Student: The target is a toxin of the death-on-curing family from Streptomyces, from a type II toxin-antitoxin system: MHRPRARMFGTPAYEDPYEQAAALLHAIATNHPLVDGNKRTAWLAAATFLAVNGIDLADTDQELAYNLVIDVAAGHETEIARIAGRLRSL
The starting binder is a nanobody of 125 residues: QVQLVESGGGLVQAGGSLRLACIASGRTSGPAFMAWFRQAPGKEREFVAAIRRKGDSTYYGESVKGRFTISRDNAKNTVYLQMNRLKPEDTAVYFCAAGLIFLPEGLRPENVDFWGQGTQVTVSS

Predicted complex (target, then binder):
Amino acid sequence: MHRPRARMFGTPAYEDPYEQAAALLHAIATNHPLVDGNKRTAWLAAATFLAVNGIDLADTDQELAYNLVIDVAAGHETEIARIAGRLRSL
Amino acid sequence: QVQLVESGGGLVQAGGSLRLACIASGRTSGPAFMAWFRQAPGKEREFVAAIRRKGDSTYYGESVKGRFTISRDNAKNTVYLQMNRLKPEDTAVYFCAAGLIFLPEGLRPENVDFWGQGTQVTVSS
């Protein structure tokens, strides 16, 4: 799984780890929206990315997390900043 | 889509009590918080109380602390506002609210994702 863009010329595309995780989640969830395991893969990628960056979602509300991924995959949540805010609210 | 339906509004004498209820229905997506706001005639919609899904943490507007209590049932589909020692200044339309992003400093109308239709509370002298 590719991380969201790293720094290039000192100006990263997303500096906030939550926005980076949101971009990753969005990319995976929307790329294969009809594949049964894709939503779980999108969540695991985003959660693992946050964990590597020191943000632990281990005891997060699973229903809230699942619903976030569902909303992204269905196109009901499209803004990276809002997805990041929802990740912060877990 | 989440639908919010309020009940329990009405007319009550000053010093009395009312209990508002808000039932969330629709999609199974649960909000990060549920809240009550109110709007008196000619005034802006103001925050009353909120309950966060995580940990059931509660928050209150300064004017209602100690008099109002927000709570949630075990099924998480219904939120209540117990309003005690009501004053004429509490007269307003009370709106149930829900949001997908919780920020304690962000309990403002613009951060609400879903609104109920409102229920009138009138407190007479």
């Amino acid at each position: 799984m590719h991380r969201p863009r790293a720094r290039m010329f000192g100006t990263p595309a997303y500096e906030d780890p939550y926005e980076q995780a949101a971009a990753l989640l969005h990319a995976i969830a929307t790329n294969h929206p009809l594949v049964d395991g894709n939503k779980r893969t999108a969540w695991l990628a985003a959660a693992t990315f946050l964990a590597v960056n020191g943000i632990d979602l281990a005891d997060t509300d699973q229903e809230l997390a699942y619903n976030l991924v569902i909303d992204v995959a269905a196109g009901h949540e499209t803004e990276i900043a809002r997805i990041a805010g929802r990740l912060r609210s877990l | 889509q989440v639908q919010l339906v309020e009940s329990g509004g009405g007319l009550v004498q000053a010093g009395g009590s009312l209990r508002l209820a808000c039932i969330a229905s629709g999609r199974t997506s649960g909000p990060a918080f549920m809240a009550w706001f109110r709007q008196a005639p000619g005034k802006e919609r103001e925050f009353v109380a909120a309950i966060r899904r995580k940990g059931d943490s509660t928050y209150y507007g300064e004017s209602v602390k100690g008099r109002f209590t927000i709570s949630r049932d075990n099924a998480k589909n219904t939120v209540y506002l117990q309003m005690n020692r009501l004053k004429p200044e509490d007269t307003a339309v009370y709106f149930c609210a829900a949001g997908l992003i919780f920020l304690p400093e962000g309990l403002r109308p613009e951060n609400v994702d879903f609104w109920g239709q409102g229920t009138q509370v009138t407190v007479s002298s």
Where does it sit on the toxin?

Tutor: On a surface made of helices and the loops beside them, with two kinds of charge. Asp61, Glu63 and Asp71 of the target are acidic; Arg82 and Arg86 are basic. Leu64, Gly85 and Leu90 offer less polar contacts. From the binder, Arg27 in CDR1 forms a salt bridge with Asp71. In CDR2, Arg53 pairs with Asp61 and Glu63 and also packs against Asp61 and Leu64, while the side chains of Arg52 and Lys54 hydrogen-bond to the backbone of Ser89 and Leu90. In CDR3, Leu100 rests on Arg86, Ile101 packs against Arg82, Gly85 and Arg86, Phe102 hydrogen-bonds to Ser89 through its own backbone, and Asp113 forms a salt bridge with Arg82. Binder numbers simply count along the chain. Every structure and every change in binding we discuss is calculated; none has been measured.

Student: Then the starting design is our first reference. Take Asp113Met in CDR3. Is complex formation with the target predicted to be favoured or disfavoured?

Tutor: Strongly disfavoured, by prediction, so the reference stays. Asp113 pairs its negative charge with the target's Arg82. Methionine has no charge to offer, which probably accounts for much of the loss. The model can't place this mutant reliably, so its new contacts can't be read.

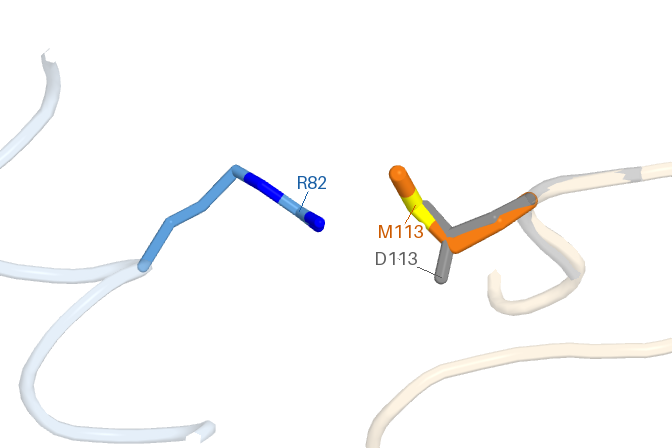
Asp113Met laid onto the earlier design's pose, with the old side chain in gray, the new one in orange and the target's Arg82 in blue. Here and below, any dashes link polar atoms that lie close in one sampled model; the text follows the consensus of the predictions, so the two can differ.

Student: Next, Arg27Asn in CDR1. Does that mutant bind better or worse than the reference?

Tutor: Much worse, according to the prediction, and the reference is unchanged. Arg27 forms the salt bridge with the target's Asp71. Asparagine is polar but neutral, and shorter, so it likely can't replace that attraction. Again no trustworthy pose comes out.

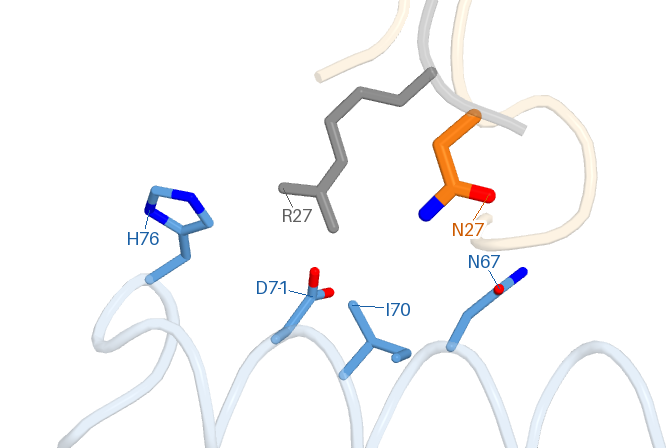
Arg27Asn laid onto the earlier design's pose, near Asn67, Ile70, Asp71 and His76 of the target.

Student: Now three replacements in CDR3 at once: Leu100His, Phe102Gly and Asp113Thr. How does this mutant bind compared with the reference?

Tutor: It is predicted to bind far more weakly, and it isn't kept. In the reference, Leu100 packs on Arg86, the backbone of Phe102 hydrogen-bonds to Ser89, and Asp113 pairs with Arg82. Threonine has no charge for Arg82, which may be part of the trouble, but the three changes come together and the mutant's pose is unreliable. The blame can't be divided.

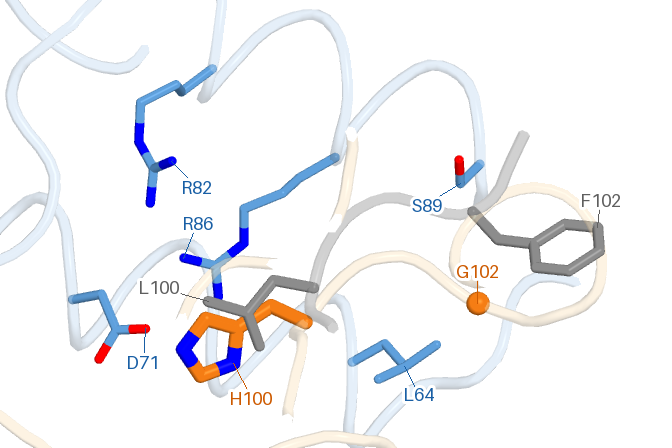
Leu100His and Phe102Gly, with Leu64, Asp71, Arg82, Arg86 and Ser89 of the target.

Student: What about Thr28Ile in CDR1 together with Leu100Ala and Phe102Leu in CDR3? Is complex formation predicted to be favoured?

Tutor: No, it is predicted to be heavily disfavoured, and we keep the same reference. Thr28 makes only slight contact with the target's Glu63, whereas Leu100 covers part of Arg86. Alanine is much smaller than leucine, so some of that contact is probably lost. With no dependable pose and three changes, that remains a partial explanation.

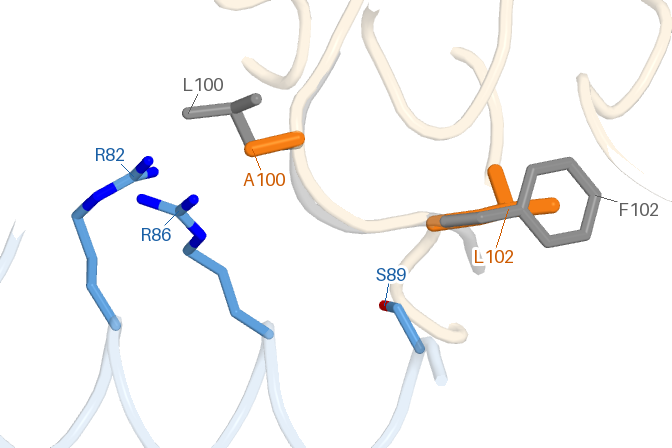
Leu100Ala and Phe102Leu laid onto the earlier design's pose, near Arg82, Arg86 and Ser89 of the target.

Student: Another trio: Ser29Phe in CDR1, with Leu100Phe and Val112Ile in CDR3. Better or worse than the reference?

Tutor: Neither; predicted binding is about the same, so the reference stands. Ser29 scarcely meets the target's Asn67, while Phe29 packs on Glu63, Tyr66 and Asn67 and adds a backbone hydrogen bond to Asn67. Phe100 still packs on Arg86, as Leu100 does, and residue 112 has no steady contact either way. Elsewhere, the binder's Ala32 gains packing on Leu64, but Arg53 loses its packing on Asp61. The gains may be offset by losses, though the contacts don't settle it.

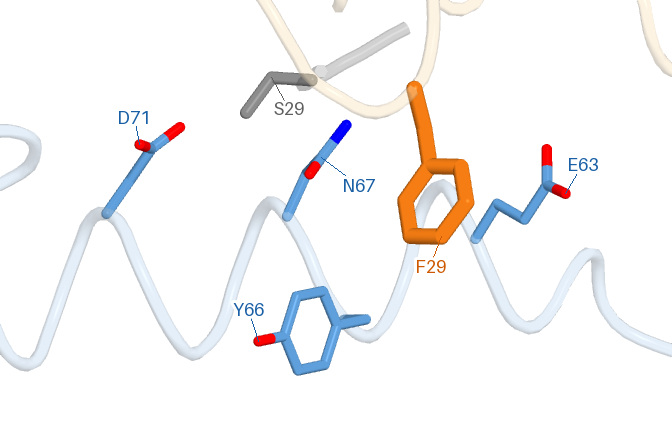
Ser29Phe beside Glu63, Tyr66, Asn67 and Asp71 of the target.

Student: Leu103Ser is a single replacement in CDR3. How does it bind compared with the reference?

Tutor: More tightly, by prediction, so this mutant becomes the new reference. Neither Leu103 nor Ser103 has a steady contact with the target, so the interface doesn't explain the gain. Serine is more polar than leucine, which may suit an exposed spot in the loop, but that is only a guess.

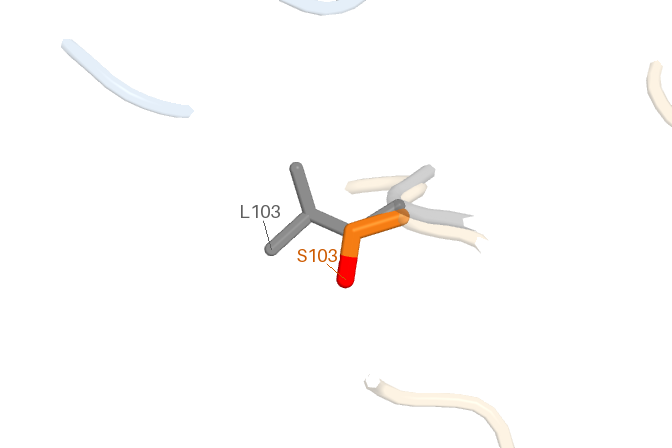
Leu103Ser, with no target residue close enough to be drawn.

Student: With Ser103 in place, consider Leu100Ile. Is complex formation predicted to be favoured, disfavoured or unaffected?

Tutor: Strongly disfavoured in the prediction; the Ser103 design remains the reference. Leu100 packs on the target's Arg86. Isoleucine is just as greasy and about as large, so neither polarity nor size accounts for such a drop. The model finds no reliable pose, and the contacts leave the result unexplained.

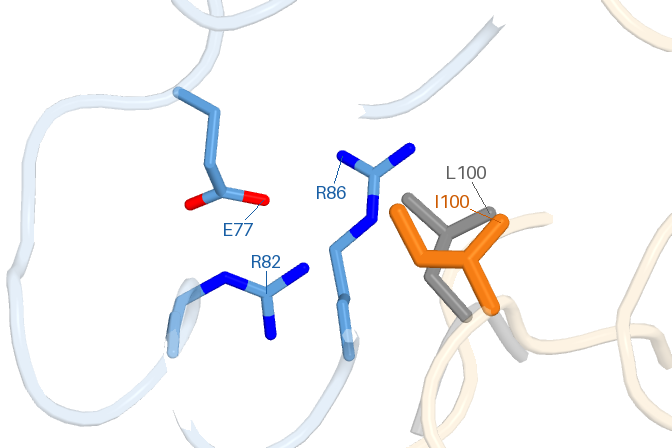
Leu100Ile near Glu77, Arg82 and Arg86 of the target.

Student: Now Gly30Ser in CDR1 with Arg53Lys in CDR2. Does the pair bind better or worse than the reference?

Tutor: Better, as predicted, and both replacements are carried forward. Gly30 only grazes Leu64 and Asn67, whereas Ser30 hydrogen-bonds to the target's Glu63 and packs on it. Lys53 keeps what Arg53 has: salt bridges with Asp61 and Glu63, and packing on Asp61 and Leu64. The new contact at Ser30 is a plausible source of the gain, but the two replacements are not tested apart here.

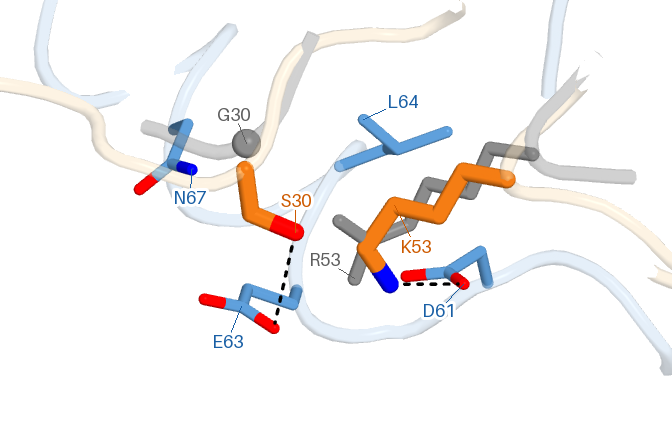
Arg53Lys and Gly30Ser, with Asp61, Glu63, Leu64 and Asn67 of the target.

Student: The reference now has Ser30, Lys53 and Ser103. How does Ser29Arg bind compared with it?

Tutor: Just about equally, on the prediction, so it isn't adopted. Ser29 has no steady contact with the target. Arg29 packs on Asn67 and forms a salt bridge with Asp71, yet the expected benefit doesn't appear. Arg27 already pairs with Asp71, so a second positive charge there may add little.

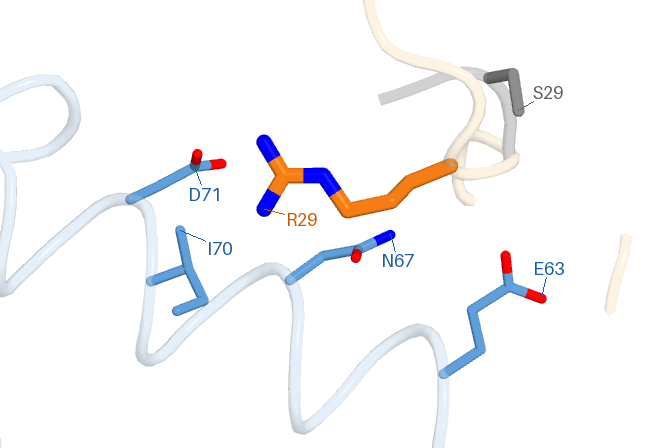
Ser29Arg beside Glu63, Asn67, Ile70 and Asp71 of the target.

Student: Back to CDR3 with Leu100Tyr. What is predicted for complex formation?

Tutor: It is predicted to be disfavoured, plainly but not drastically, and the reference holds. Both Leu100 and Tyr100 pack on the target's Arg86, so the listed contacts don't show why tyrosine does worse here. Its ring is larger and carries a polar hydroxyl, which may fit less easily in this version of the binder.

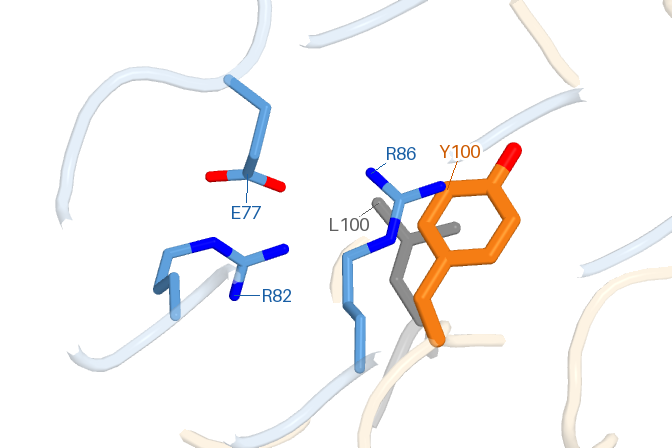
Leu100Tyr near Glu77, Arg82 and Arg86 of the target.

Student: Ser30Pro in CDR1 and Phe102Leu in CDR3, together. Better or worse?

Tutor: Far worse, by prediction; neither is kept. Ser30 hydrogen-bonds to Glu63 and packs on it, while Pro30 just brushes Glu63 and Leu64. Proline's side chain has no polar group, which likely explains the missing hydrogen bond. Leu102 keeps the backbone hydrogen bond to Ser89 and even packs on that residue, and Lys54 gains a hydrogen bond to the backbone of Asp59. The contacts therefore point towards position 30, without proving it.

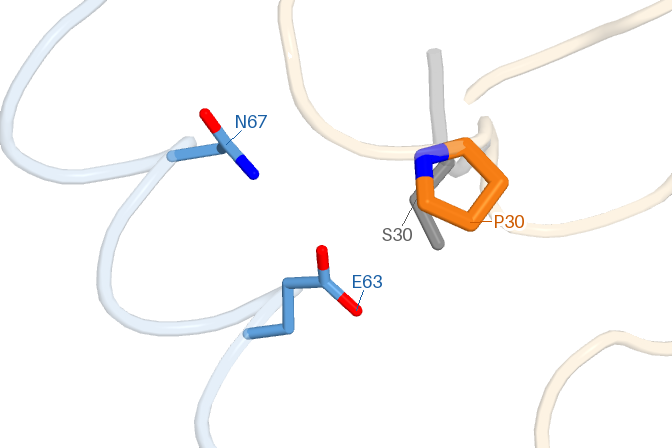
Ser30Pro beside Glu63 and Asn67 of the target.

Student: Then Thr28Ile in CDR1 with Ile101Arg in CDR3. How does that mutant bind relative to the reference?

Tutor: Much more weakly, the prediction says, and the reference stays put. Thr28 has only a faint contact with Asn67, but Ile101 packs against Arg82, Gly85 and Arg86. Arg101 would bring a positive charge towards two target arginines, and repulsion is a likely part of the problem. There is no dependable pose to confirm it, and Thr28Ile may contribute.

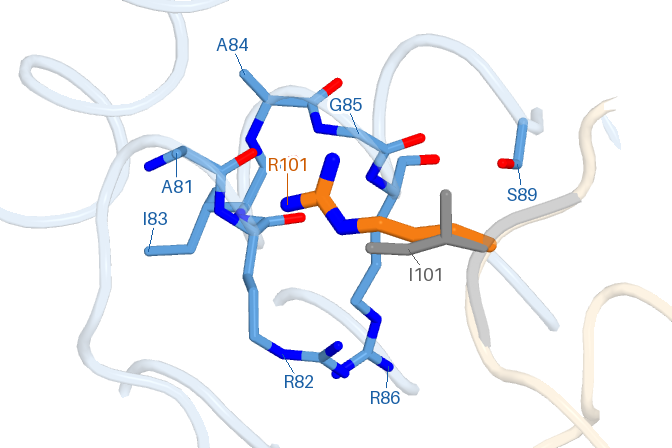
Ile101Arg laid onto the earlier design's pose, near Ala81, Arg82, Ile83, Ala84, Gly85, Arg86 and Ser89 of the target.

Student: Leu100Pro and Asp113Glu, both in CDR3. Is complex formation favoured or disfavoured?

Tutor: Disfavoured by a wide margin, as modelled, so nothing changes in the reference. Leu100 packs on Arg86 and Asp113 pairs with Arg82. Glutamate keeps the negative charge but is longer, and proline is stiffer than leucine; either may disturb the fit. Without a reliable pose or separate tests, I can't say which matters more.

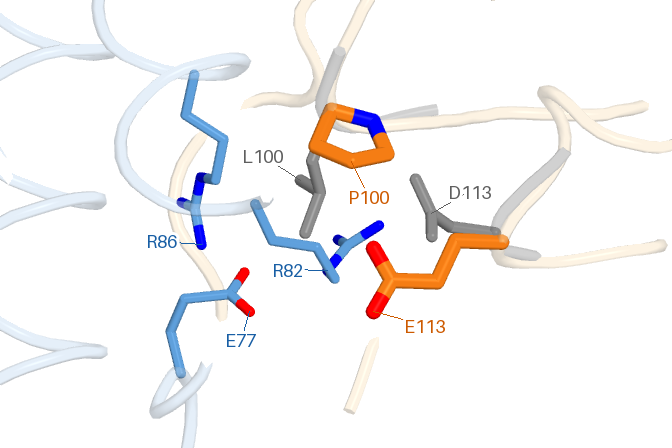
Leu100Pro and Asp113Glu laid onto the earlier design's pose, near Glu77, Arg82 and Arg86 of the target.

Student: Lys53Arg in CDR2 with Ile101Val in CDR3: does it bind better or worse than the reference?

Tutor: Worse, though not drastically, in the prediction; Lys53 and Ile101 stay. Arg53 makes the same contacts with Asp61, Glu63 and Leu64 as Lys53. Val101 still packs on Gly85 and Arg86 but no longer on Arg82, probably because valine is smaller. Arg52 also loses its hydrogen bond to the backbone of Ser89. The pair isn't separated, so the share of each is unknown.

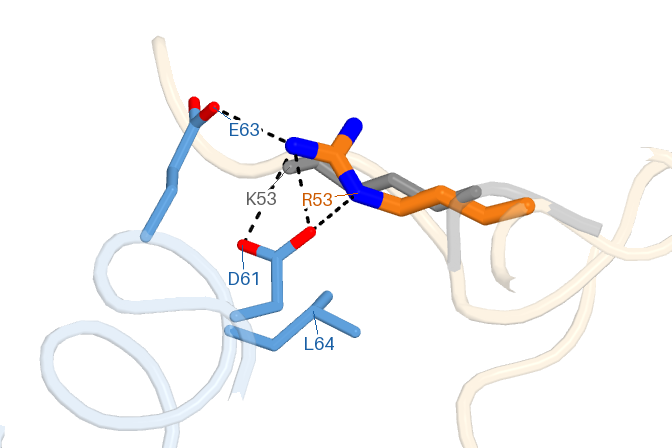
Lys53Arg with Asp61, Glu63 and Leu64 of the target.

Student: Three together: Ser29Arg and Pro31Val in CDR1, and Leu100Tyr in CDR3. How does this mutant bind compared with the reference?

Tutor: More tightly, by prediction, so all three enter the reference. Arg29 and Val31 have only light contact with the target, and Tyr100 packs on Arg86 as Leu100 does. The clearer shift is at Ser30, which gives up its hydrogen bond to Glu63 and gains others to Asp71 and Arg86. Lys54 gains one to the backbone of Asp59, while the backbone bond from Phe102 to Ser89 disappears. Alone, Ser29Arg is neutral and Leu100Tyr is unfavourable, so the gain belongs to the combination, and its cause stays open.

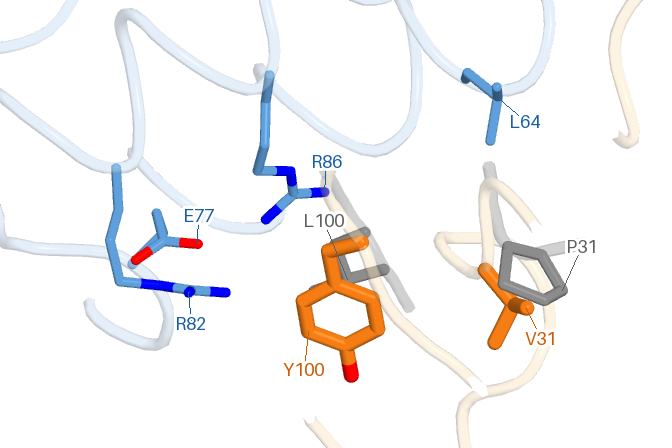
Leu100Tyr and Pro31Val, with Leu64, Glu77, Arg82 and Arg86 of the target.

Student: On that new reference, what about Arg27Glu with Ser30Arg, both in CDR1? What is predicted for complex formation?

Tutor: It is predicted to be strongly disfavoured, and the pair is rejected. Arg27 pairs with Asp71 and packs on His76; Glu27 has no steady contact, and its negative charge would likely be repelled by Asp71. Arg30 does form a salt bridge with Asp71 and packs on it and Asn67, but it also sits close to the like-charged Arg86. The binder's Tyr100 loses its packing on Arg86, and Asp113 its salt bridge with Arg82. New contacts from Arg29, Arg52 and Phe102 don't make up for this.

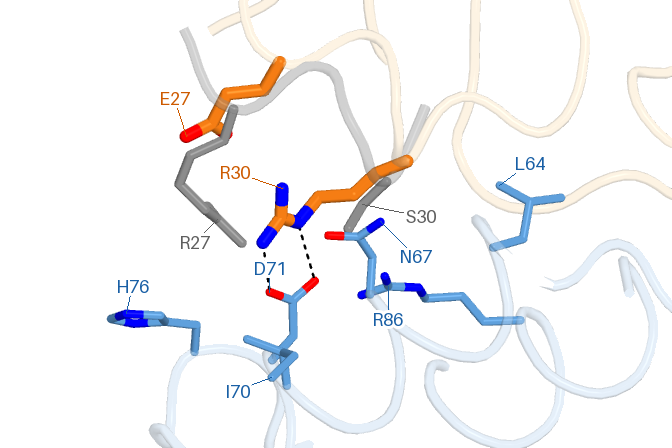
Ser30Arg and Arg27Glu, with Leu64, Asn67, Ile70, Asp71, His76 and Arg86 of the target.

Student: So which design is best overall?

Tutor: The one with Ser29Arg, Gly30Ser, Pro31Val, Arg53Lys, Leu100Tyr and Leu103Ser. It is predicted to bind far better than the starting design, though whether it really binds is unknown.
Best design: QVQLVESGGGLVQAGGSLRLACIASGRTRSVAFMAWFRQAPGKEREFVAAIRKKGDSTYYGESVKGRFTISRDNAKNTVYLQMNRLKPEDTAVYFCAAGYIFSPEGLRPENVDFWGQGTQVTVSS

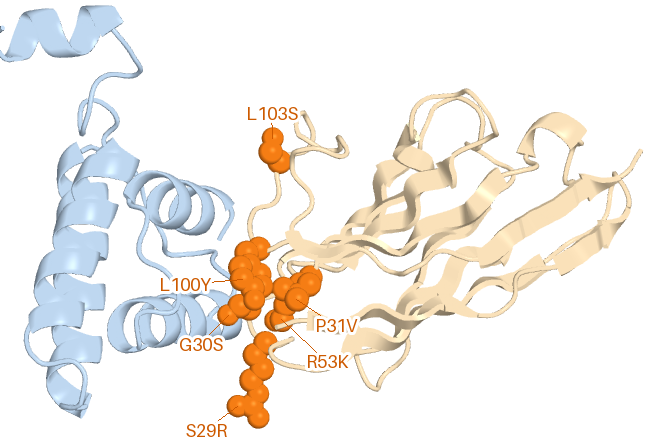
The whole final complex, with the target in pale blue, the binder in pale orange and the side chains that differ from the start as orange spheres.

Student: What does this target want from a binder, then?

Tutor: The predictions favor matching its charges. Keep a positive side chain at 27 for Asp71: neutral Asn27 fails alone, and Glu27 fails alongside Ser30Arg. Keep aspartate at 113 for Arg82, since methionine fails alone, and threonine and glutamate fail in combinations. At 53, lysine and arginine make the same contacts with Asp61 and Glu63, and no test separates them. Arg52 and Lys54 reach backbone on the target, but neither is varied, so their importance is only inferred.

At 101, a greasy side chain the size of isoleucine looks best against Arg82, Gly85 and Arg86; valine and arginine both appear in losing pairs. A small polar serine suits 30, while proline and arginine there also lose in company. Position 100 depends on its surroundings: leucine works, tyrosine works within the final combination, and isoleucine fails alone. Position 29 is tolerant, and serine beats leucine at 103 without touching the target. Above all, avoid removing the charges at 27 and 113, or placing new positive charge near Arg82 and Arg86.